Q: A phenylalanine on one helix of the target, the N-terminal domain of Moloney murine leukemia virus integrase, meets several side chains of a 77-residue minibinder.

The target sequence is MIENSSPYTSEHFHYTVTDIKDLTKLGAIYDKTKKYWVYQGKPVMPDQFTFELLDFLHQLTHLSFSKMKALLERSHSPYYMLNRDRTLKNITETCKACAQVNASKSLEHHHHHH

The binder starts as MSKEELLFLFFGPDSGSPRRFIRALRKGRRKVERMLEEAKKKGASKEEIEKIEDKAEEIYFKIMDKYVEEAKEEEEQ

The two are predicted to dock like this:
Amino acid sequence: MIENSSPYTSEHFHYTVTDIKDLTKLGAIYDKTKKYWVYQGKPVMPDQFTFELLDFLHQLTHLSFSKMKALLERSHSPYYMLNRDRTLKNITETCKACAQVNASKSLEHHHHHH
Amino acid sequence: MSKEELLFLFFGPDSGSPRRFIRALRKGRRKVERMLEEAKKKGASKEEIEKIEDKAEEIYFKIMDKYVEEAKEEEEQ
């Protein structure tokens, strides 16, 4: 049962060994008091949660990679999303609904190129 | 994890109503799907489909902006 009003508890931020390796390379710092990693002044959302969130948002909107980034910037999220761009690119490039739209726009490839 | 919990993690503990945000996005997607279905039945051109996709982007951005604005109003109290 989740009765804690704060989603920042250690139960929500389970970092895998791969996450910790990535965070170390990034230069993130582990906050032992709060029990989460911090990068650029923000608590870091682990890779799996980042994937689930981005996949959920993409499935509701089917926005392109660049438009998804713009949507996320408008959110002013207090979290740094581990592997955000790589994960988002993978989601948008493998989405079947977007593949149908992208096929119809193949002559306008420059819209998706960045 | 539930979709509401994902959004609490995304927006933080002082966020507005994640359920209201989810509902708004789903309504927006249904509206976009209806516009695309109607355009397809009329034989819409690529340009017309692109205009609908641009409208879809604006719909989702407005939904996000409204949700962020609601969260700020709660902080002012």

What evidence do we have?

A: All structures and outcomes here come from computation, with nothing measured.

Q: Is the binder's Phe10Leu/Lys46Pro an upgrade over the start?

A: Yes, a predicted upgrade, and it becomes the running best. Leu10 gives up the ring's contacts with target Leu72 and Met81 but keeps Leu53, Ser75 and a backbone hydrogen bond to Ser77. Pro46 reaches target Glu108, where lysine had no steady partner. Either substitution could be responsible.

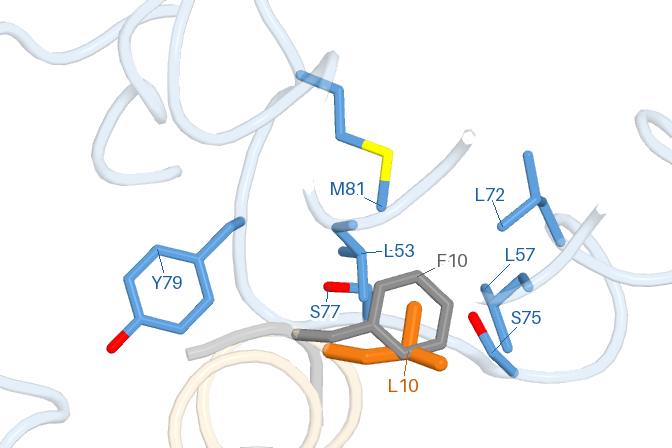
Phe10Leu near target Leu53, Ser75 and Ser77, with the old side chain gray, the new one orange and target residues blue. Here and below, any dashes link polar atoms that lie close in one sampled model; the text follows the consensus of the predictions, so the two can differ.

Q: Gain, loss or no change from Phe8Ile/Glu53Arg?

A: No predicted change, so the running best stays. Ile8 keeps target Tyr8, adding a backbone hydrogen bond to it and contact with Pro7. Arg53 forfeits the salt bridge to target Lys105. The effects may cancel.

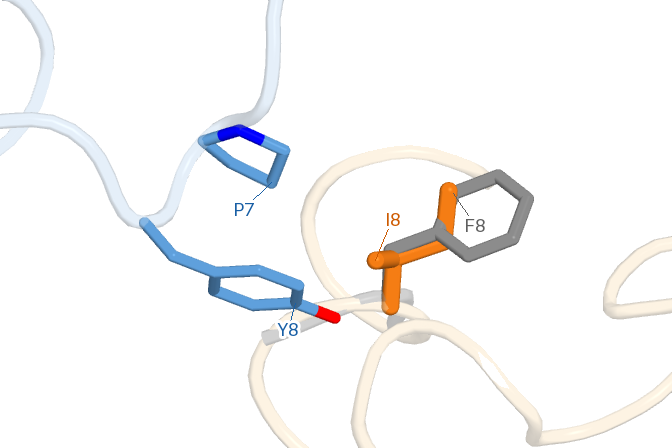
Phe8Ile beside target Pro7 and Tyr8.

Q: Does Leu6Phe/Phe61Tyr leave binding unchanged?

A: No, predicted binding drops sharply. Phe6 trades target Glu52 for Met45, Phe49 and Tyr79. Tyr61 hydrogen-bonds to the target's Leu71 backbone but leaves Ala70, while binder Met64 loses target Arg74 and Ser75. The added bulk may disturb neighboring packing.

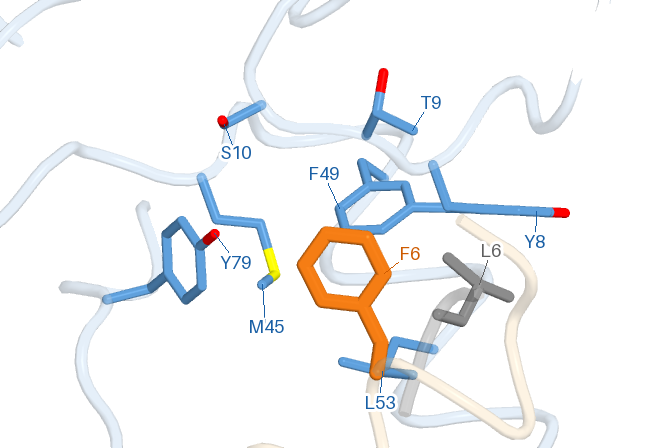
Leu6Phe near target Met45, Phe49, Leu53 and Tyr79.

Q: Does Pro13Phe/Ile22Trp improve on the running best?

A: No, it is a large predicted downgrade. Phe13 loses proline's contact with target Tyr8, although Trp22 adds target Leu60 to Phe56. Removing proline may loosen the binder's loop, or tryptophan may be too bulky.

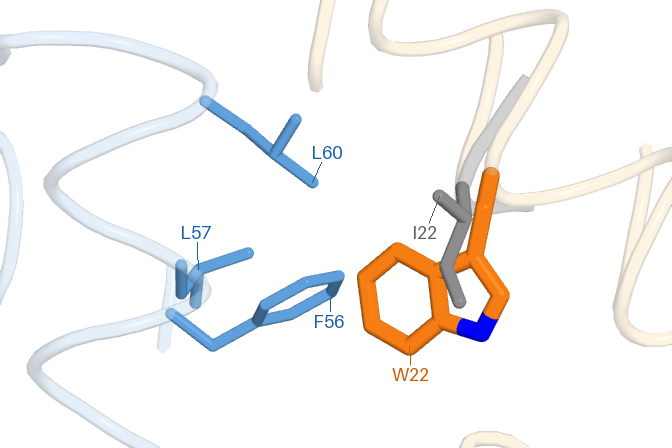
Ile22Trp against target Phe56 and Leu60.

Q: Gain, loss or no change from Lys3His/Leu9Gln/Ser45Arg/Asp65Glu?

A: A large predicted loss, with a shifted pose. Gln9 abandons the target's aromatic Phe13, Phe49 and Tyr79 for Ser6 and Pro78, plausibly because a polar amide suits that patch poorly. Glu65 loses the salt bridge to target Arg74. His3 stays on target Phe56, and position 45 still has no steady partner.

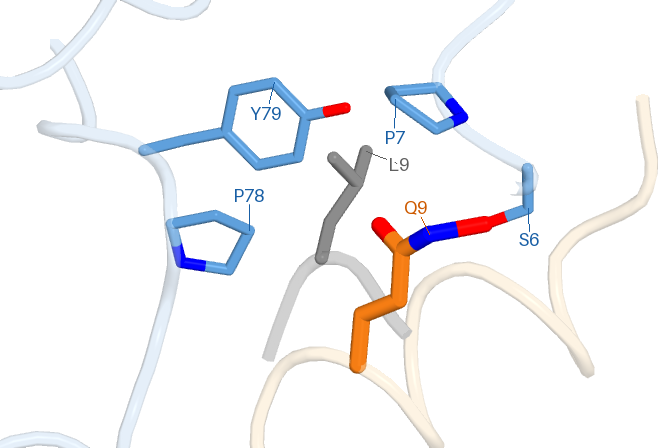
Leu9Gln near target Ser6 and Pro78, with the old binder laid onto the new pose.

Q: Is binding unchanged by Glu5Phe/Gly12Thr/Met64Ser/Asp65Glu?

A: No, it is predicted to fall steeply. Phe5 and Thr12 find no steady partners. Short Ser64 keeps target Leu71 but loses methionine's reach to Arg74 and Ser75. Glu65 retains the salt bridge to target Arg74 this time, so suspicion leans toward the other substitutions.

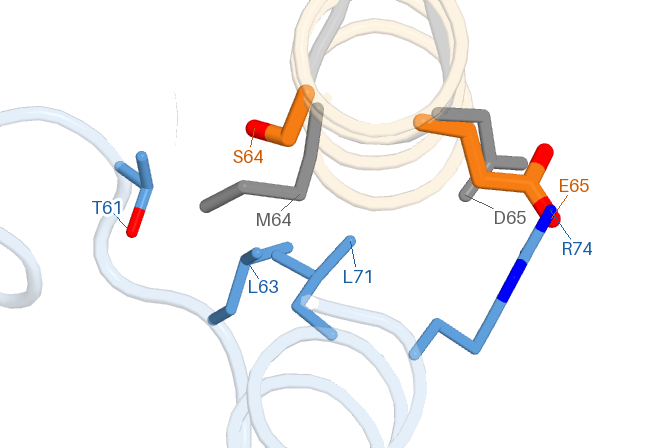
Met64Ser/Asp65Glu near target Leu71 and Arg74, with the old binder laid onto the new pose.

Q: Is Leu7Val/Phe61Met an upgrade?

A: No, a sideways move in the predictions. Val7 still rests on target Phe56, and Met61 covers target Ala70, Leu71 and Arg74 as phenylalanine does. A ring seems unnecessary there.

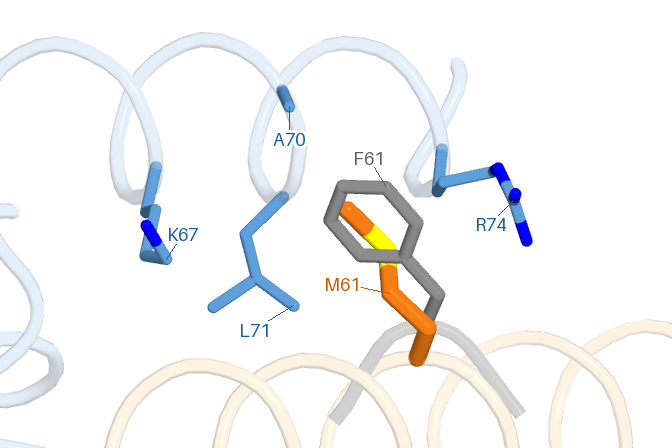
Phe61Met beside target Ala70, Leu71 and Arg74.

Q: Gain, loss or no change from Glu5Arg/Pro13Arg/Arg29Asn/Tyr60His?

A: No appreciable change is predicted. Asn29 loses arginine's hydrogen bond to the target's Gln59 backbone but keeps one to His62. His60 preserves contact with target Thr61 and Leu63. Both new arginines merely graze the target, and binder Pro13 appears replaceable.

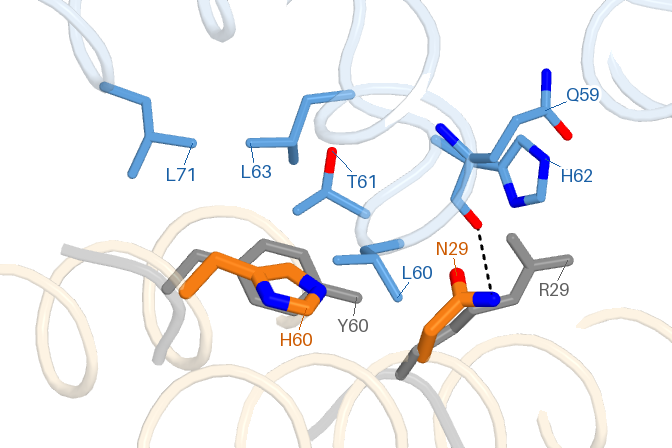
Arg29Asn/Tyr60His near target Thr61, His62 and Leu63.

Q: Does Arg20Lys/Pro46Arg leave binding unchanged?

A: Yes, essentially unchanged in the model. Position 20 has no steady partner either way, and Arg46 exchanges target Glu108 for Lys105.

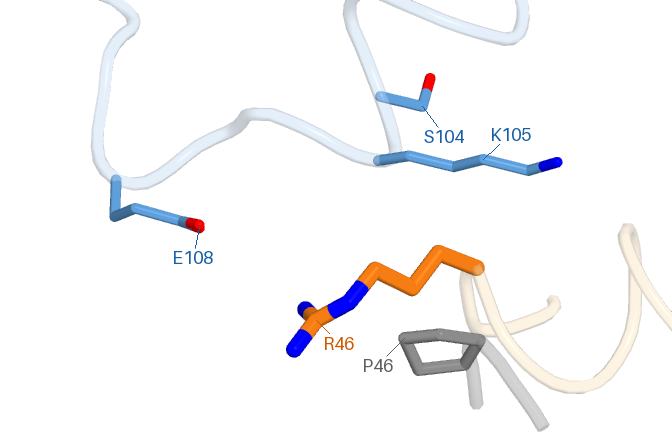
Pro46Arg near target Lys105 and Glu108.

Q: Is Leu7Ile/Phe8Tyr/Pro46Leu/Asp65Ala an upgrade?

A: No, a large predicted downgrade. The first three keep their target partners, respectively Phe56, Tyr8 and Glu108. Ala65 cannot form a salt bridge to target Arg74, and binder Glu53 loses its bridge to target Lys105. The missing charge pairs are a plausible cause.

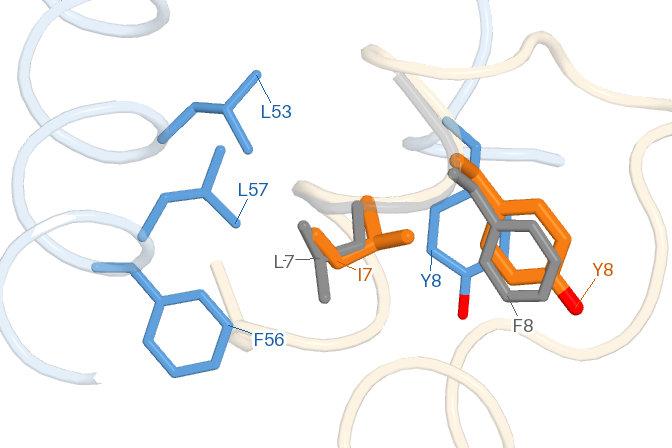
Leu7Ile/Phe8Tyr near target Phe56 and Tyr8.

Q: Gain, loss or no change from Pro46Arg/Glu53Arg?

A: A large predicted loss, with no reliable bound structure. Each substitution has appeared in a neutral round. Together they replace contacts to target Glu108 and Lys105 with positive charges that may repel Lys105 and each other.

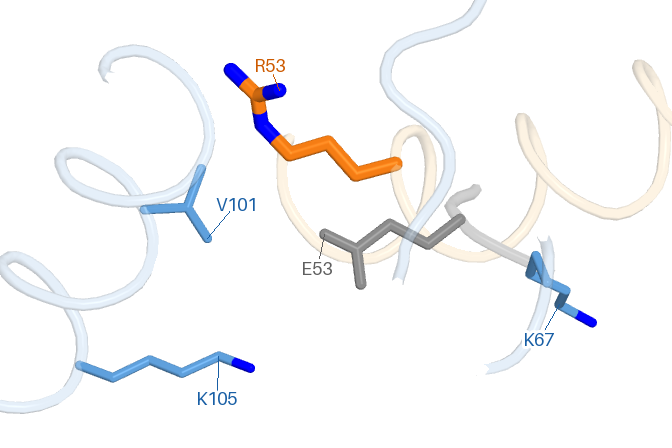
Glu53Arg near target Val101 and Lys105.

Q: Does binding hold steady with Leu7Phe/Phe21Arg?

A: No, predicted binding falls a long way. Phe7 stays on target Phe56, and Arg21 loses only a glancing contact with target Leu57. These contacts explain little, though a charge at position 21 might unsettle the binder's own packing.

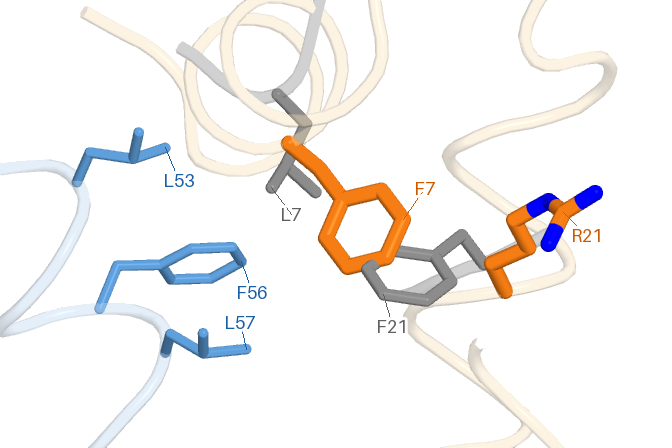
Leu7Phe/Phe21Arg near target Phe56 and Leu57.

Q: Is Lys3Arg/Glu5His/Lys51Arg/Phe61Ala an upgrade?

A: Yes, a predicted upgrade, and the new running best. Arg3 keeps target Phe56 and adds a salt bridge to Asp55. His5 settles against target Ser5, Ser6 and Tyr8, where glutamate only brushed Pro7. Position 51 remains without a steady partner, and Ala61 retains only target Arg74. The new contacts near the binder's N-terminus may outweigh that lost packing.

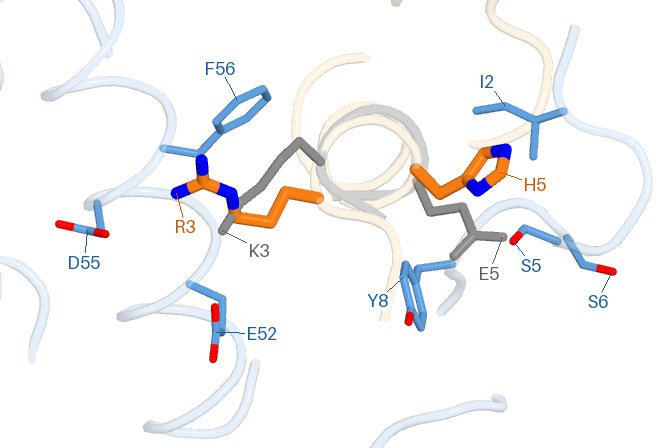
Glu5His/Lys3Arg near target Ser6, Tyr8, Asp55 and Phe56.

Q: Gain, loss or no change from Phe8Tyr/Ile22Val?

A: A predicted gain, carried forward as the running best. Binder Tyr8 moves from target Pro7 to Ser6, while smaller Val22 keeps target Phe56 and Leu60. Binder Leu6 and Leu9 pick up target Phe56 and Leu53 respectively, suggesting a subtle reseating. Phe8Tyr also appeared in a large loss, so it guarantees nothing alone.

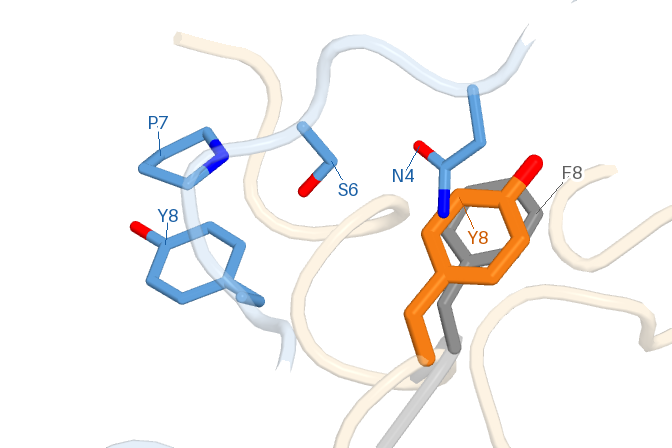
Phe8Tyr near target Ser6 and Pro7.

Q: Does Arg3Leu/Leu6Ile/Leu9Val/Met64Leu leave binding unchanged?

A: No, predicted binding goes down sharply. Leu3 loses the salt bridge to target Asp55. Ile6 slips from target Tyr8, Glu52 and Phe56 to Phe49 and Leu53, and Val9 trades target Tyr8 and Leu53 for Tyr79. Leu64, like serine earlier, keeps only target Leu71. Shape and reach seem to matter beyond hydrophobicity.

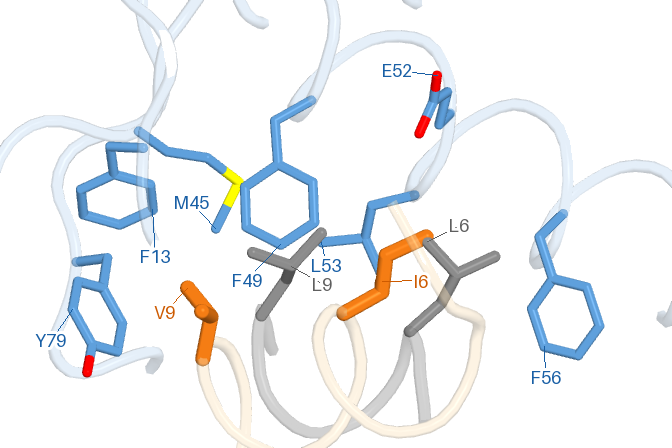
Leu9Val/Leu6Ile near target Phe13, Phe49, Leu53 and Phe56.

Q: Is Leu10Phe/Leu25Ala an upgrade?

A: No, a predicted downgrade. Phe10 adds target Leu57, Leu72 and Met81 but loses the backbone hydrogen bond to Ser77. Ala25 keeps target Leu60 and loses Thr61. The result fits the first round's apparent preference for Leu10, though neither round isolates it.

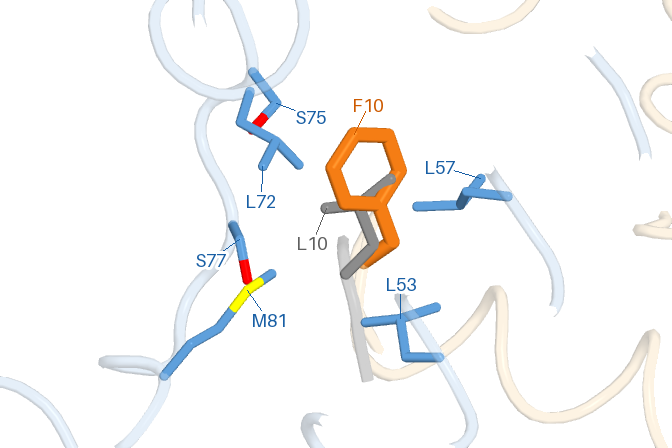
Leu10Phe among target Leu53, Leu57, Leu72 and Met81.

Q: Gain, loss or no change from Leu10Met/Glu57Gly?

A: A predicted loss. Met10 adds target Leu57 but likewise loses the hydrogen bond to Ser77. Gly57 gives up target Lys67, and glycine may also weaken the binder's third helix.

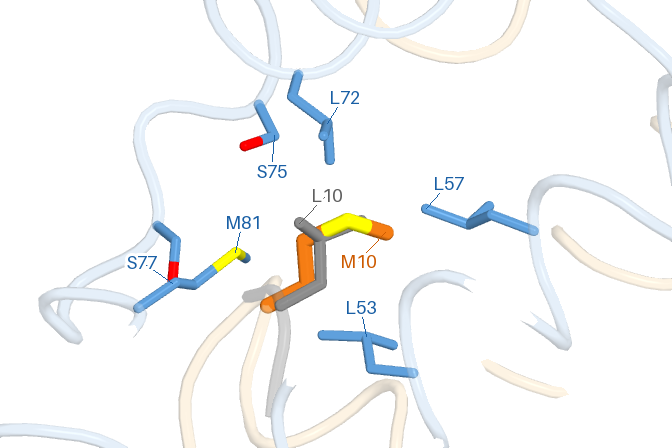
Leu10Met near target Leu53, Leu57 and Ser75.

Q: Is binding unchanged with Gly12Arg/Arg26Trp?

A: No, predicted binding drops so far that no dependable complex emerges. In the running best, Gly12 skims target Pro78 and Tyr79, and Arg26 lies on target Leu60. The loop may need glycine's small size or flexibility, as the earlier loss with Thr12 also suggests, but Trp26 could be responsible.

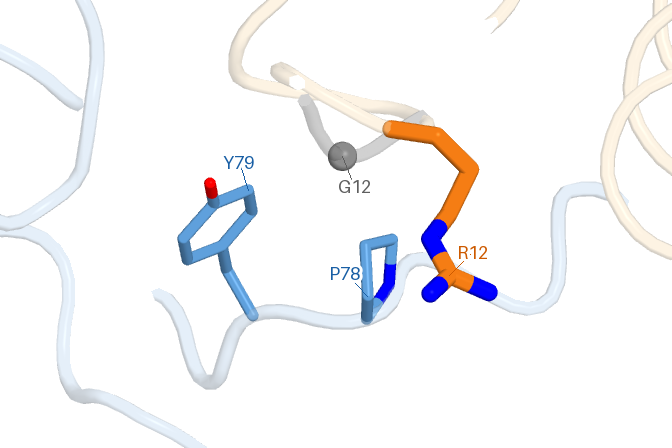
Gly12Arg beside target Pro78 and Tyr79.

Q: Which design is best overall?

A: The one combining Phe10Leu/Lys46Pro, Lys3Arg/Glu5His/Lys51Arg/Phe61Ala and Phe8Tyr/Ile22Val. It has a confidently modelled interface and is predicted to bind far better than the start.

Its sequence is MSREHLLYLLFGPDSGSPRRFVRALRKGRRKVERMLEEAKKKGASPEEIERIEDKAEEIYAKIMDKYVEEAKEEEEQ

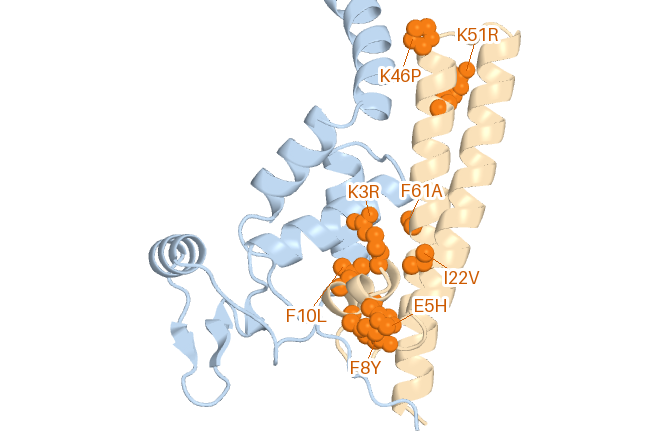
The final complex, with the target pale blue, the binder pale orange and side chains that differ from the start as orange spheres.

Q: What does this target want from a binder?

A: The predictions favor moderately sized hydrophobic side chains at the center: binder Leu6, Leu7, Leu9 and Leu10 across target Phe49, Leu53 and Phe56, with Leu10 also hydrogen-bonding through the backbone to target Ser77. Binder Val22 and Leu25 cover target Leu60. Long, flexible Met64 spans target Leu71, Arg74 and Ser75, while binder position 61 can be small.

Around the edge, they favor complementary charges: binder Arg3 with target Asp55, Asp54 with target Lys67, Asp65 with target Arg74, and Glu53 with target Lys105. Binder His5 and Tyr8 suit the target's N-terminal loop.

They disfavor larger rings at binder positions 6, 7 and 22, a polar residue at 9, shorter reach at 64, replacing Gly12, and arginines at both 46 and 53. Every round combines substitutions, so these preferences remain inferences.